The target was the XRCC4 N-terminal domain-containing protein from Schistosoma rodhaini.

Target sequence: MQIKLCGDAKISGYTVIFVYHENSISITAIKNGLWHTVVDSAKLDELCDLVKQTRNQYTQNLSESFSSSDPSSCFTLREEGANLNFVWSKEIKKGIKVSIYILNAILDHLRMFSLTTFI

Starting minibinder: MTLEELERKIADAADYIRNMIRFAKKNKIKEGLVQILPDPEGPDPNEPPILIMWDGENGVVIVEGEVDGEPYRRIYTEKEIEALN

Predicted structure:
Amino acid sequence: MQIKLCGDAKISGYTVIFVYHENSISITAIKNGLWHTVVDSAKLDELCDLVKQTRNQYTQNLSESFSSSDPSSCFTLREEGANLNFVWSKEIKKGIKVSIYILNAILDHLRMFSLTTFI
Amino acid sequence: MTLEELERKIADAADYIRNMIRFAKKNKIKEGLVQILPDPEGPDPNEPPILIMWDGENGVVIVEGEVDGEPYRRIYTEKEIEALN
């Protein structure tokens, strides 16, 4: 198995980690709880079509947004009940900025096993 | 900007607006946003962006901006968005 891209950032008090692996993106957000989601290959293709980008362009742009000097300018996290909405806003064409609703992250009931790996 | 300029800019972004609505409906997302930003080298670089917002609760698109120095707000139906050129 080969991880193609990964990164982490502090966004609005959350620690957010992404991994691009086997044509899927996983996103984990940690603050007072743990939220986890997977953007499978089909959903990634839908997101790429939304913004008229190739998969390579999309994933590279996402990685660059995580590595930027101010990731909070690109990402918004909003809790809705047990879910965390993770929104990426990006200027995809000169003068056009689209808010990309990447995923609702849900509380992962297996977080204790995952947290001992990262803490 | 004039109303004609605003309408032209909305039409130029029409594909992205329709894509946003399709994606939101397929994924049961009740909101979305496309922004048309002012040209930083244009005559009014501090002009507010045009906000094009999906209201999935009511099945409409809300456009907000500034026309001739005054706040602008218009509600588009999905049919009107599909007809943009």
């Amino acid at each position: 198995m080969q991880i193609k891209l990964c990164g982490d950032a502090k966004i609005s008090g959350y620690t957010v980690i992404f991994v691009y692996h086997e044509n899927s993106i996983s996103i984990t957000a940690i603050k007072n709880g743990l939220w986890h989601t997977v953007v499978d290959s089909a959903k990634l293709d839908e997101l790429c079509d939304l913004v008229k980008q190739t998969r390579n362009q999309y994933t590279q742009n996402l990685s660059e947004s995580f590595s930027s000097s101010d990731p909070s300018s690109c990402f918004t996290l909003r809790e809705e009940g047990a879910n965390l909405n993770f929104v990426w806003s990006k200027e995809i064409k000169k003068g056009i900025k689209v808010s990309i609703y990447i995923l609702n992250a849900i509380l992962d009931h297996l977080r204790m096993f995952s947290l001992t790996t990262f803490i | 900007m004039t109303l004609e300029e605003l309408e032209r800019k909305i039409a130029d972004a029409a594909d992205y607006i329709r894509n946003m609505i399709r994606f939101a409906k397929k994924n049961k997302i009740k909101e979305g946003l496309v922004q048309i930003l002012p040209d930083p080298e244009g005559p009014d670089p501090n002009e507010p962006p045009i906000l094009i917002m999906w209201d999935g609760e009511n099945g409409v698109v809300i456009v907000e901006g500034e026309v001739d120095g005054e706040p602008y707000r218009r509600i588009y139906t999905e049919k009107e968005i599909e007809a943009l050129n």

Every structure and every effect on binding described here was computed, and none was measured.

## Mutant 1: Phe23

With tryptophan in place of Phe23 in its first helix, the design was expected to be a stronger binder, and it became the parent. Phenylalanine had rested against the target's Lys43, Glu46, Leu47 and Leu50. Tryptophan kept that packing and added a hydrogen bond to the backbone of target Tyr101. Its ring NH, a donor that phenylalanine lacks, probably explains the gain.

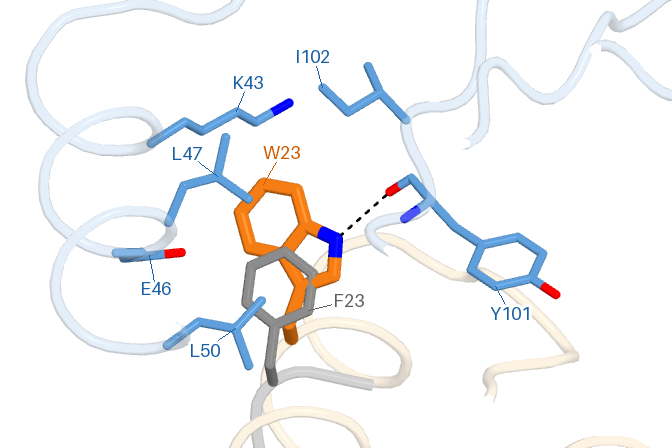
Tryptophan (orange) in place of Phe23 (gray), with target residues in blue, including Lys43, Glu46, Leu47, Leu50 and Tyr101. Only one of the repeated predictions is pictured each time, with dashes for its possible hydrogen bonds; the text goes by what most predictions agree on, which may be fewer bonds.

## Mutant 2: Leu37

Isoleucine in place of Leu37, in a binder loop, was expected to give a much weaker binder. Leucine had touched target Gly95 and Lys97 and made a backbone hydrogen bond with Gly95, whereas isoleucine met only target Glu91. Binder Trp23 also lost its contacts with target Lys43 and Tyr101, suggesting that branching close to the backbone disturbed more than the loop.

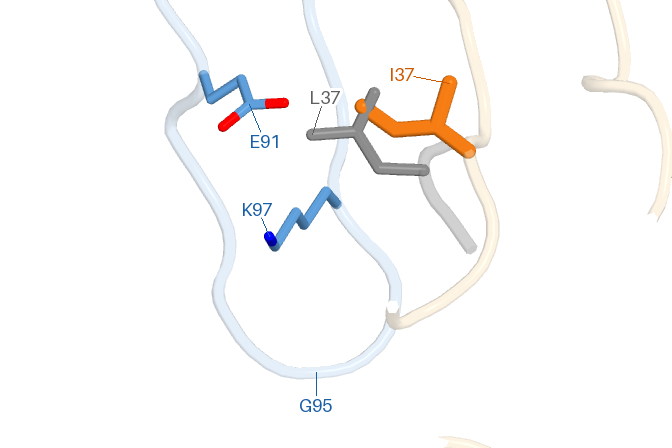
Isoleucine in place of Leu37, with target Glu91, Gly95 and Lys97.

## Mutant 3: Trp23 and Leu33

Glutamine in place of Trp23, together with glutamate in place of Leu33 on the binder's first strand, was predicted to make a far weaker binder. The complex could not be modelled reliably. Losing the large ring against the target's helix is a plausible cause, but the mutations were not separated.

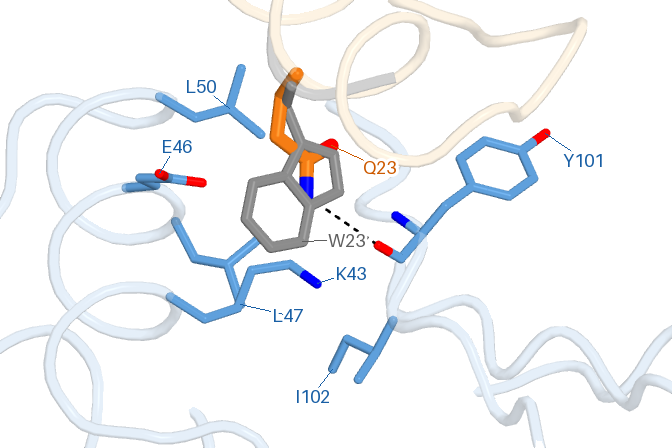
Glutamine in place of Trp23, with target Lys43, Glu46, Leu47, Leu50 and Tyr101.

## Mutant 4: Tyr16

A much weaker binder was expected with tryptophan in place of Tyr16, in the binder's first helix. Tyrosine had nestled among target Val51, Lys52, Ile92 and Ile96. The bigger ring may not have fitted, though the mutant's placement was too uncertain to tell.

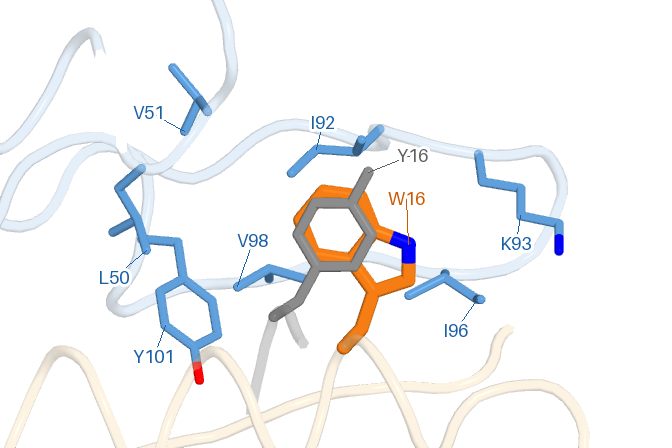
Tryptophan in place of Tyr16, with target Leu50, Val51, Ile92, Ile96 and Val98.

## Mutant 5: Lys26 and Leu33

This mutant carried methionine in place of Lys26 in the helix and valine in place of Leu33 in the strand, and was expected to be a far weaker binder. No dependable arrangement emerged. Neutral methionine could not have kept lysine's salt bridge to target Glu46, although the change at position 33, whose backbone had paired with target Ser99, may also have mattered.

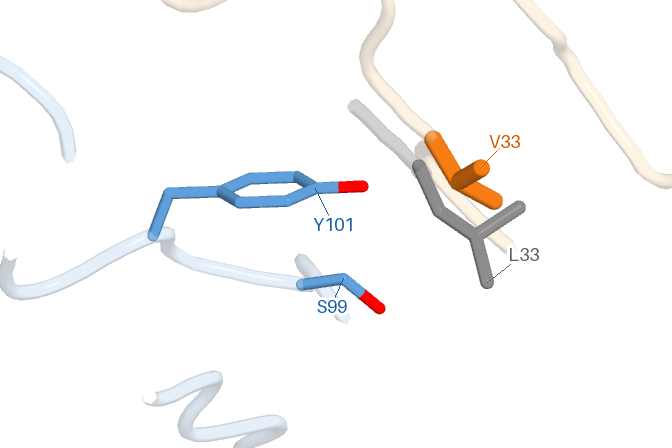
Valine in place of Leu33, with target Ser99 and Tyr101.

## Mutant 6: Tyr16

Leucine in place of the binder's Tyr16 was predicted to yield a much weaker binder. Its position on the target remained unresolved. Tyrosine's neighbours had been mostly hydrophobic, but a smaller hydrophobic side chain was apparently no substitute.

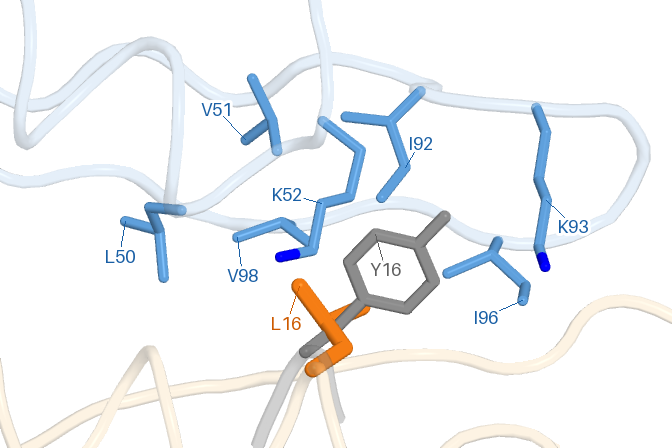
Leucine in place of Tyr16, with target Val51, Lys52, Ile92 and Ile96.

## Mutant 7: Asp15 and Leu37

With serine in place of Asp15 in the helix and valine in place of Leu37, the design was expected to be a much weaker binder. The salt bridge from position 15 to target Lys52 became a hydrogen bond. Valine held on to target Gly95 but no longer reached Lys97. Either loss could have contributed, and a new salt bridge from binder Asp39 to target Lys94 evidently did not compensate.

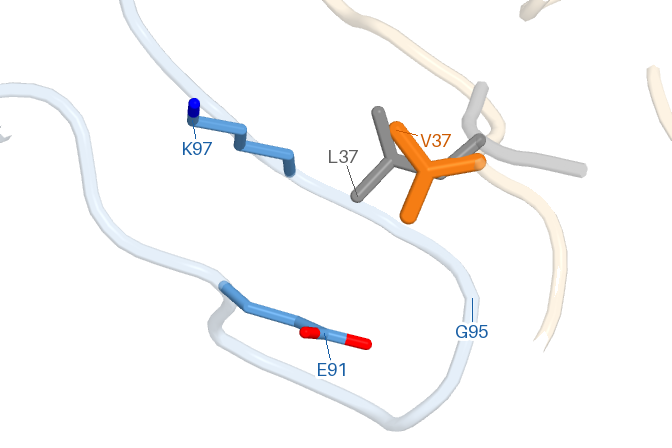
Valine in place of Leu37, with target Glu91, Gly95 and Lys97.

## Mutant 8: Leu33 and Leu37

Arginine in place of the binder's Leu33, combined with tyrosine in place of Leu37, was expected to produce a far weaker binder. Both positions kept their backbone hydrogen bonds. Tyrosine added packing against target Glu91 and Ile96 and a hydrogen bond to Glu91, while binder Asp39 paired with target Lys94. Binder Asn19 lost its hydrogen bond to the backbone of target Leu50, but the contacts do not readily explain so large a drop.

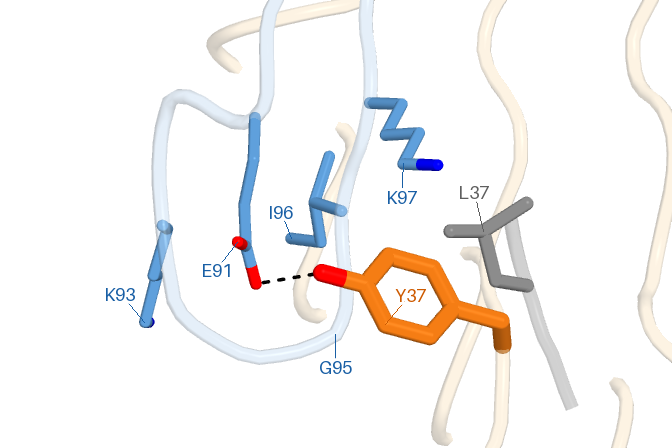
Tyrosine in place of Leu37, with target Glu91, Gly95, Ile96 and Lys97.

## Mutant 9: Leu37

The prediction for lysine in place of the binder's Leu37 was a much weaker binder. There was no trustworthy model of the complex. Leucine had lain against target Lys97, so a positive charge here may have been repelled.

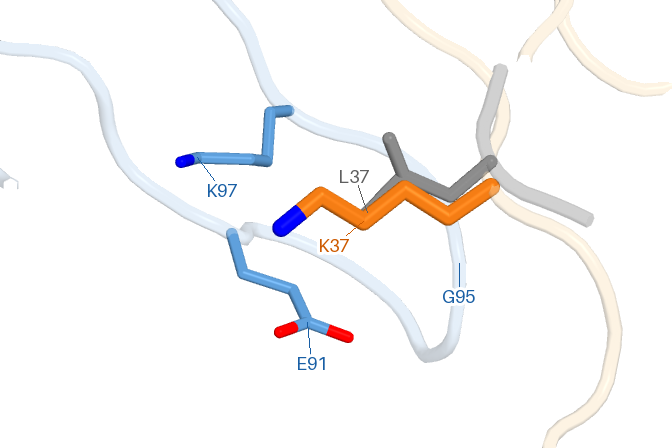
Lysine in place of Leu37, with target Glu91, Gly95 and Lys97.

## Mutant 10: Leu37

Methionine in place of the binder's Leu37 was expected to make a far weaker binder. It still touched target Lys97 but lost the packing and backbone bond with Gly95, and binder Trp23 lost its bond to target Tyr101. As with isoleucine, hydrophobicity without leucine's shape seemed insufficient.

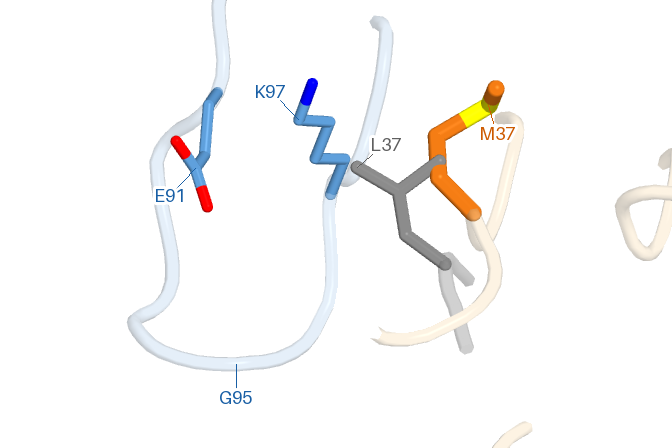
Methionine in place of Leu37, with target Glu91, Gly95 and Lys97.

## Mutant 11: Ile29 and Gln35

Phenylalanine in place of Ile29 in a binder loop, plus asparagine in place of Gln35 in the strand, was predicted to give a much weaker binder. Isoleucine had leaned on target Tyr101, and glutamine's backbone had paired with target Lys97. Extra bulk or asparagine's lower strand propensity could be responsible, but the new contacts could not be established.

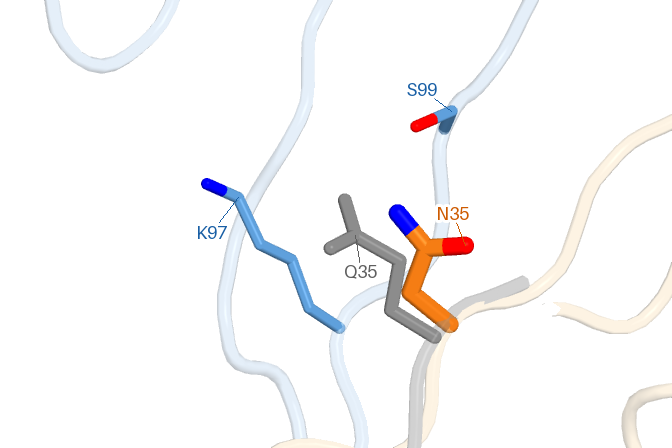
Asparagine in place of Gln35, with target Lys97 and Ser99.

## Mutant 12: Trp23

With glutamate in place of Trp23, the design was expected to be a far weaker binder. No convincing complex was obtained. Glutamate would probably cover target Leu47 and Leu50 poorly while bringing a negative charge close to target Glu46.

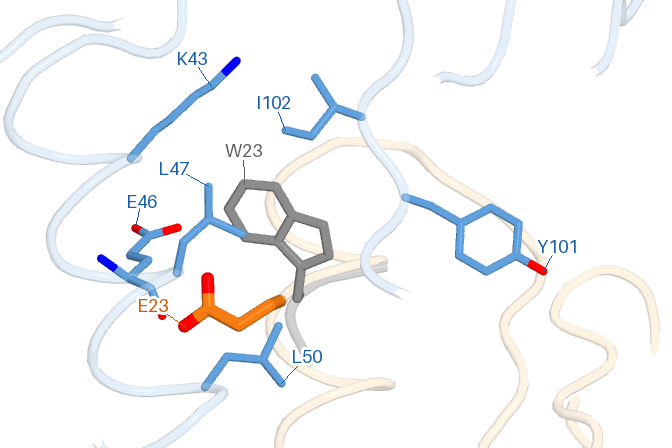
Glutamate in place of Trp23, laid onto the parent's pose, with target Lys43, Glu46, Leu47 and Leu50.

## Mutant 13: Tyr16

Aspartate in place of the binder's Tyr16 was expected to leave a much weaker binder. It formed a salt bridge with target Lys93, and binder Met20 reached target Val98, but of tyrosine's packing partners only Ile92 remained. Binder Asp15 also lost its salt bridge to target Lys52, and binder Asn19 let go of target Leu50. The new charge pair seemed a poor trade for the ring.

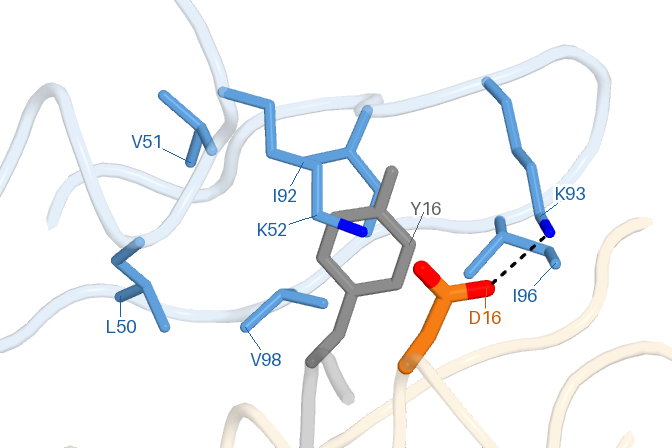
Aspartate in place of Tyr16, with target Val51, Lys52, Ile92, Lys93 and Ile96.

## Mutant 14: Ala13 and Asn19

Leucine in place of Ala13 and serine in place of Asn19, both in the binder's first helix, were together expected to give a stronger binder. This mutant, which retained Trp23, became the parent. Leucine packed against target Ile96, which alanine had only grazed, while serine gave up asparagine's hydrogen bond and most of its contact with target Leu50.

Binder Tyr16 shifted from target Lys52 and Ile96 toward Leu50, binder Ile36 gained contact with Ile96, and binder Asp15 lost its salt bridge. Better burial of target Ile96 may have outweighed the polar losses, although neither mutation was tested alone.

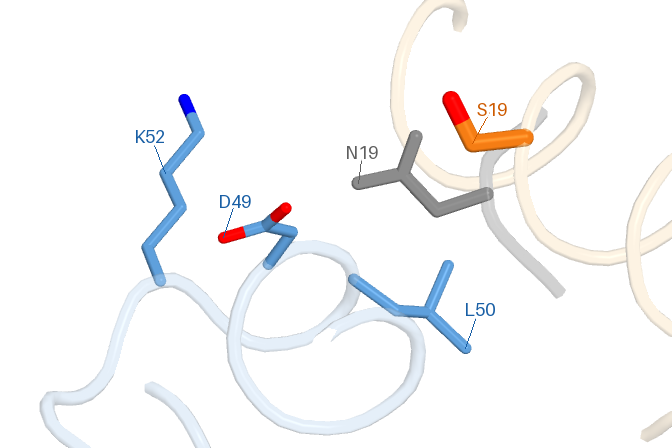
Serine in place of Asn19, with target Asp49, Leu50 and Lys52.

## Mutant 15: Tyr16

Against the new parent, phenylalanine in place of Tyr16 was expected to make a much weaker binder. Both rings sat against target Leu50, Ile92 and Val98, and binder Leu33 gained packing with target Ser99. The result implicates tyrosine's hydroxyl, but the contacts do not show why.

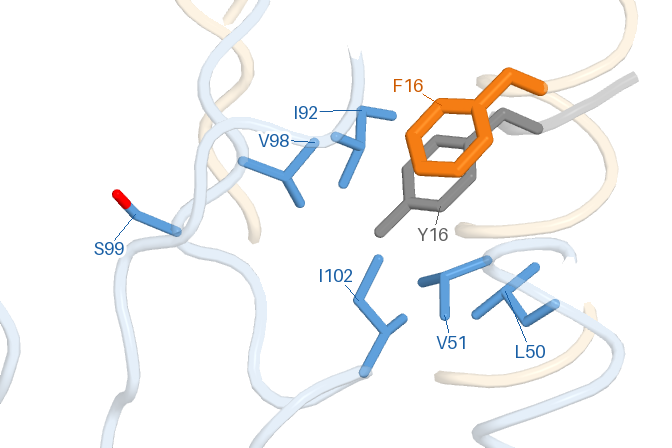
Phenylalanine in place of Tyr16, with target Leu50, Ile92 and Val98.

## Mutant 16: Tyr16 and Ser19

With valine in place of Tyr16 and leucine in place of Ser19, the design was expected to be a far weaker binder. It could not be placed on the target with any certainty. Valine was probably too short to span target Leu50, Ile92 and Val98, though leucine might also have crowded the spot where serine had brushed Leu50.

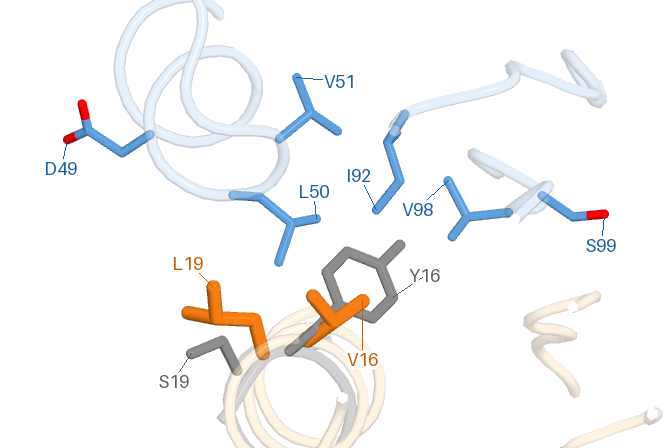
Valine in place of Tyr16 and leucine in place of Ser19, laid onto the parent's pose, with target Leu50, Ile92 and Val98.

## What the predictions favored

The best design was mutant 14, carrying Leu13, Ser19 and Trp23. Its interface was modelled with confidence, and it was expected to be a much stronger binder than the starting design.

Final sequence: MTLEELERKIADLADYIRSMIRWAKKNKIKEGLVQILPDPEGPDPNEPPILIMWDGENGVVIVEGEVDGEPYRRIYTEKEIEALN

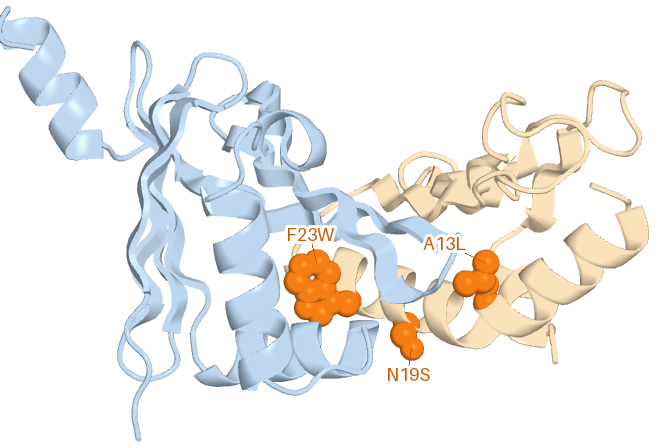
The final complex, with the target pale blue, the binder pale orange and the side chains that differ from the start as orange spheres.

The predictions favored a binder helix with large side chains over the target's hydrophobic residues: Leu13 on Ile96, Tyr16 on Leu50, Ile92 and Val98, and Trp23 on Leu47. In the final model, Trp23 also packed against target Glu46, which had replaced Tyr101 as its hydrogen-bond partner.

Alongside the helix, binder Leu33, Gln35 and Leu37 paired through their backbones with target Ser99, Lys97 and Gly95, while binder Val34 and Ile36 covered target Val98 and Ile96. Binder Ile29 and Glu31 lay against target Tyr101. Binder Lys26, Asn27 and Glu31 offered polar partners to target Glu46, Lys43 and Arg78, respectively, though their individual contributions were not tested.

The clearest predicted preferences were tyrosine at 16, tryptophan at 23 and leucine at 37. The predictions argued against putting charges at these positions, and against even close substitutes such as phenylalanine at 16 or isoleucine and methionine at 37.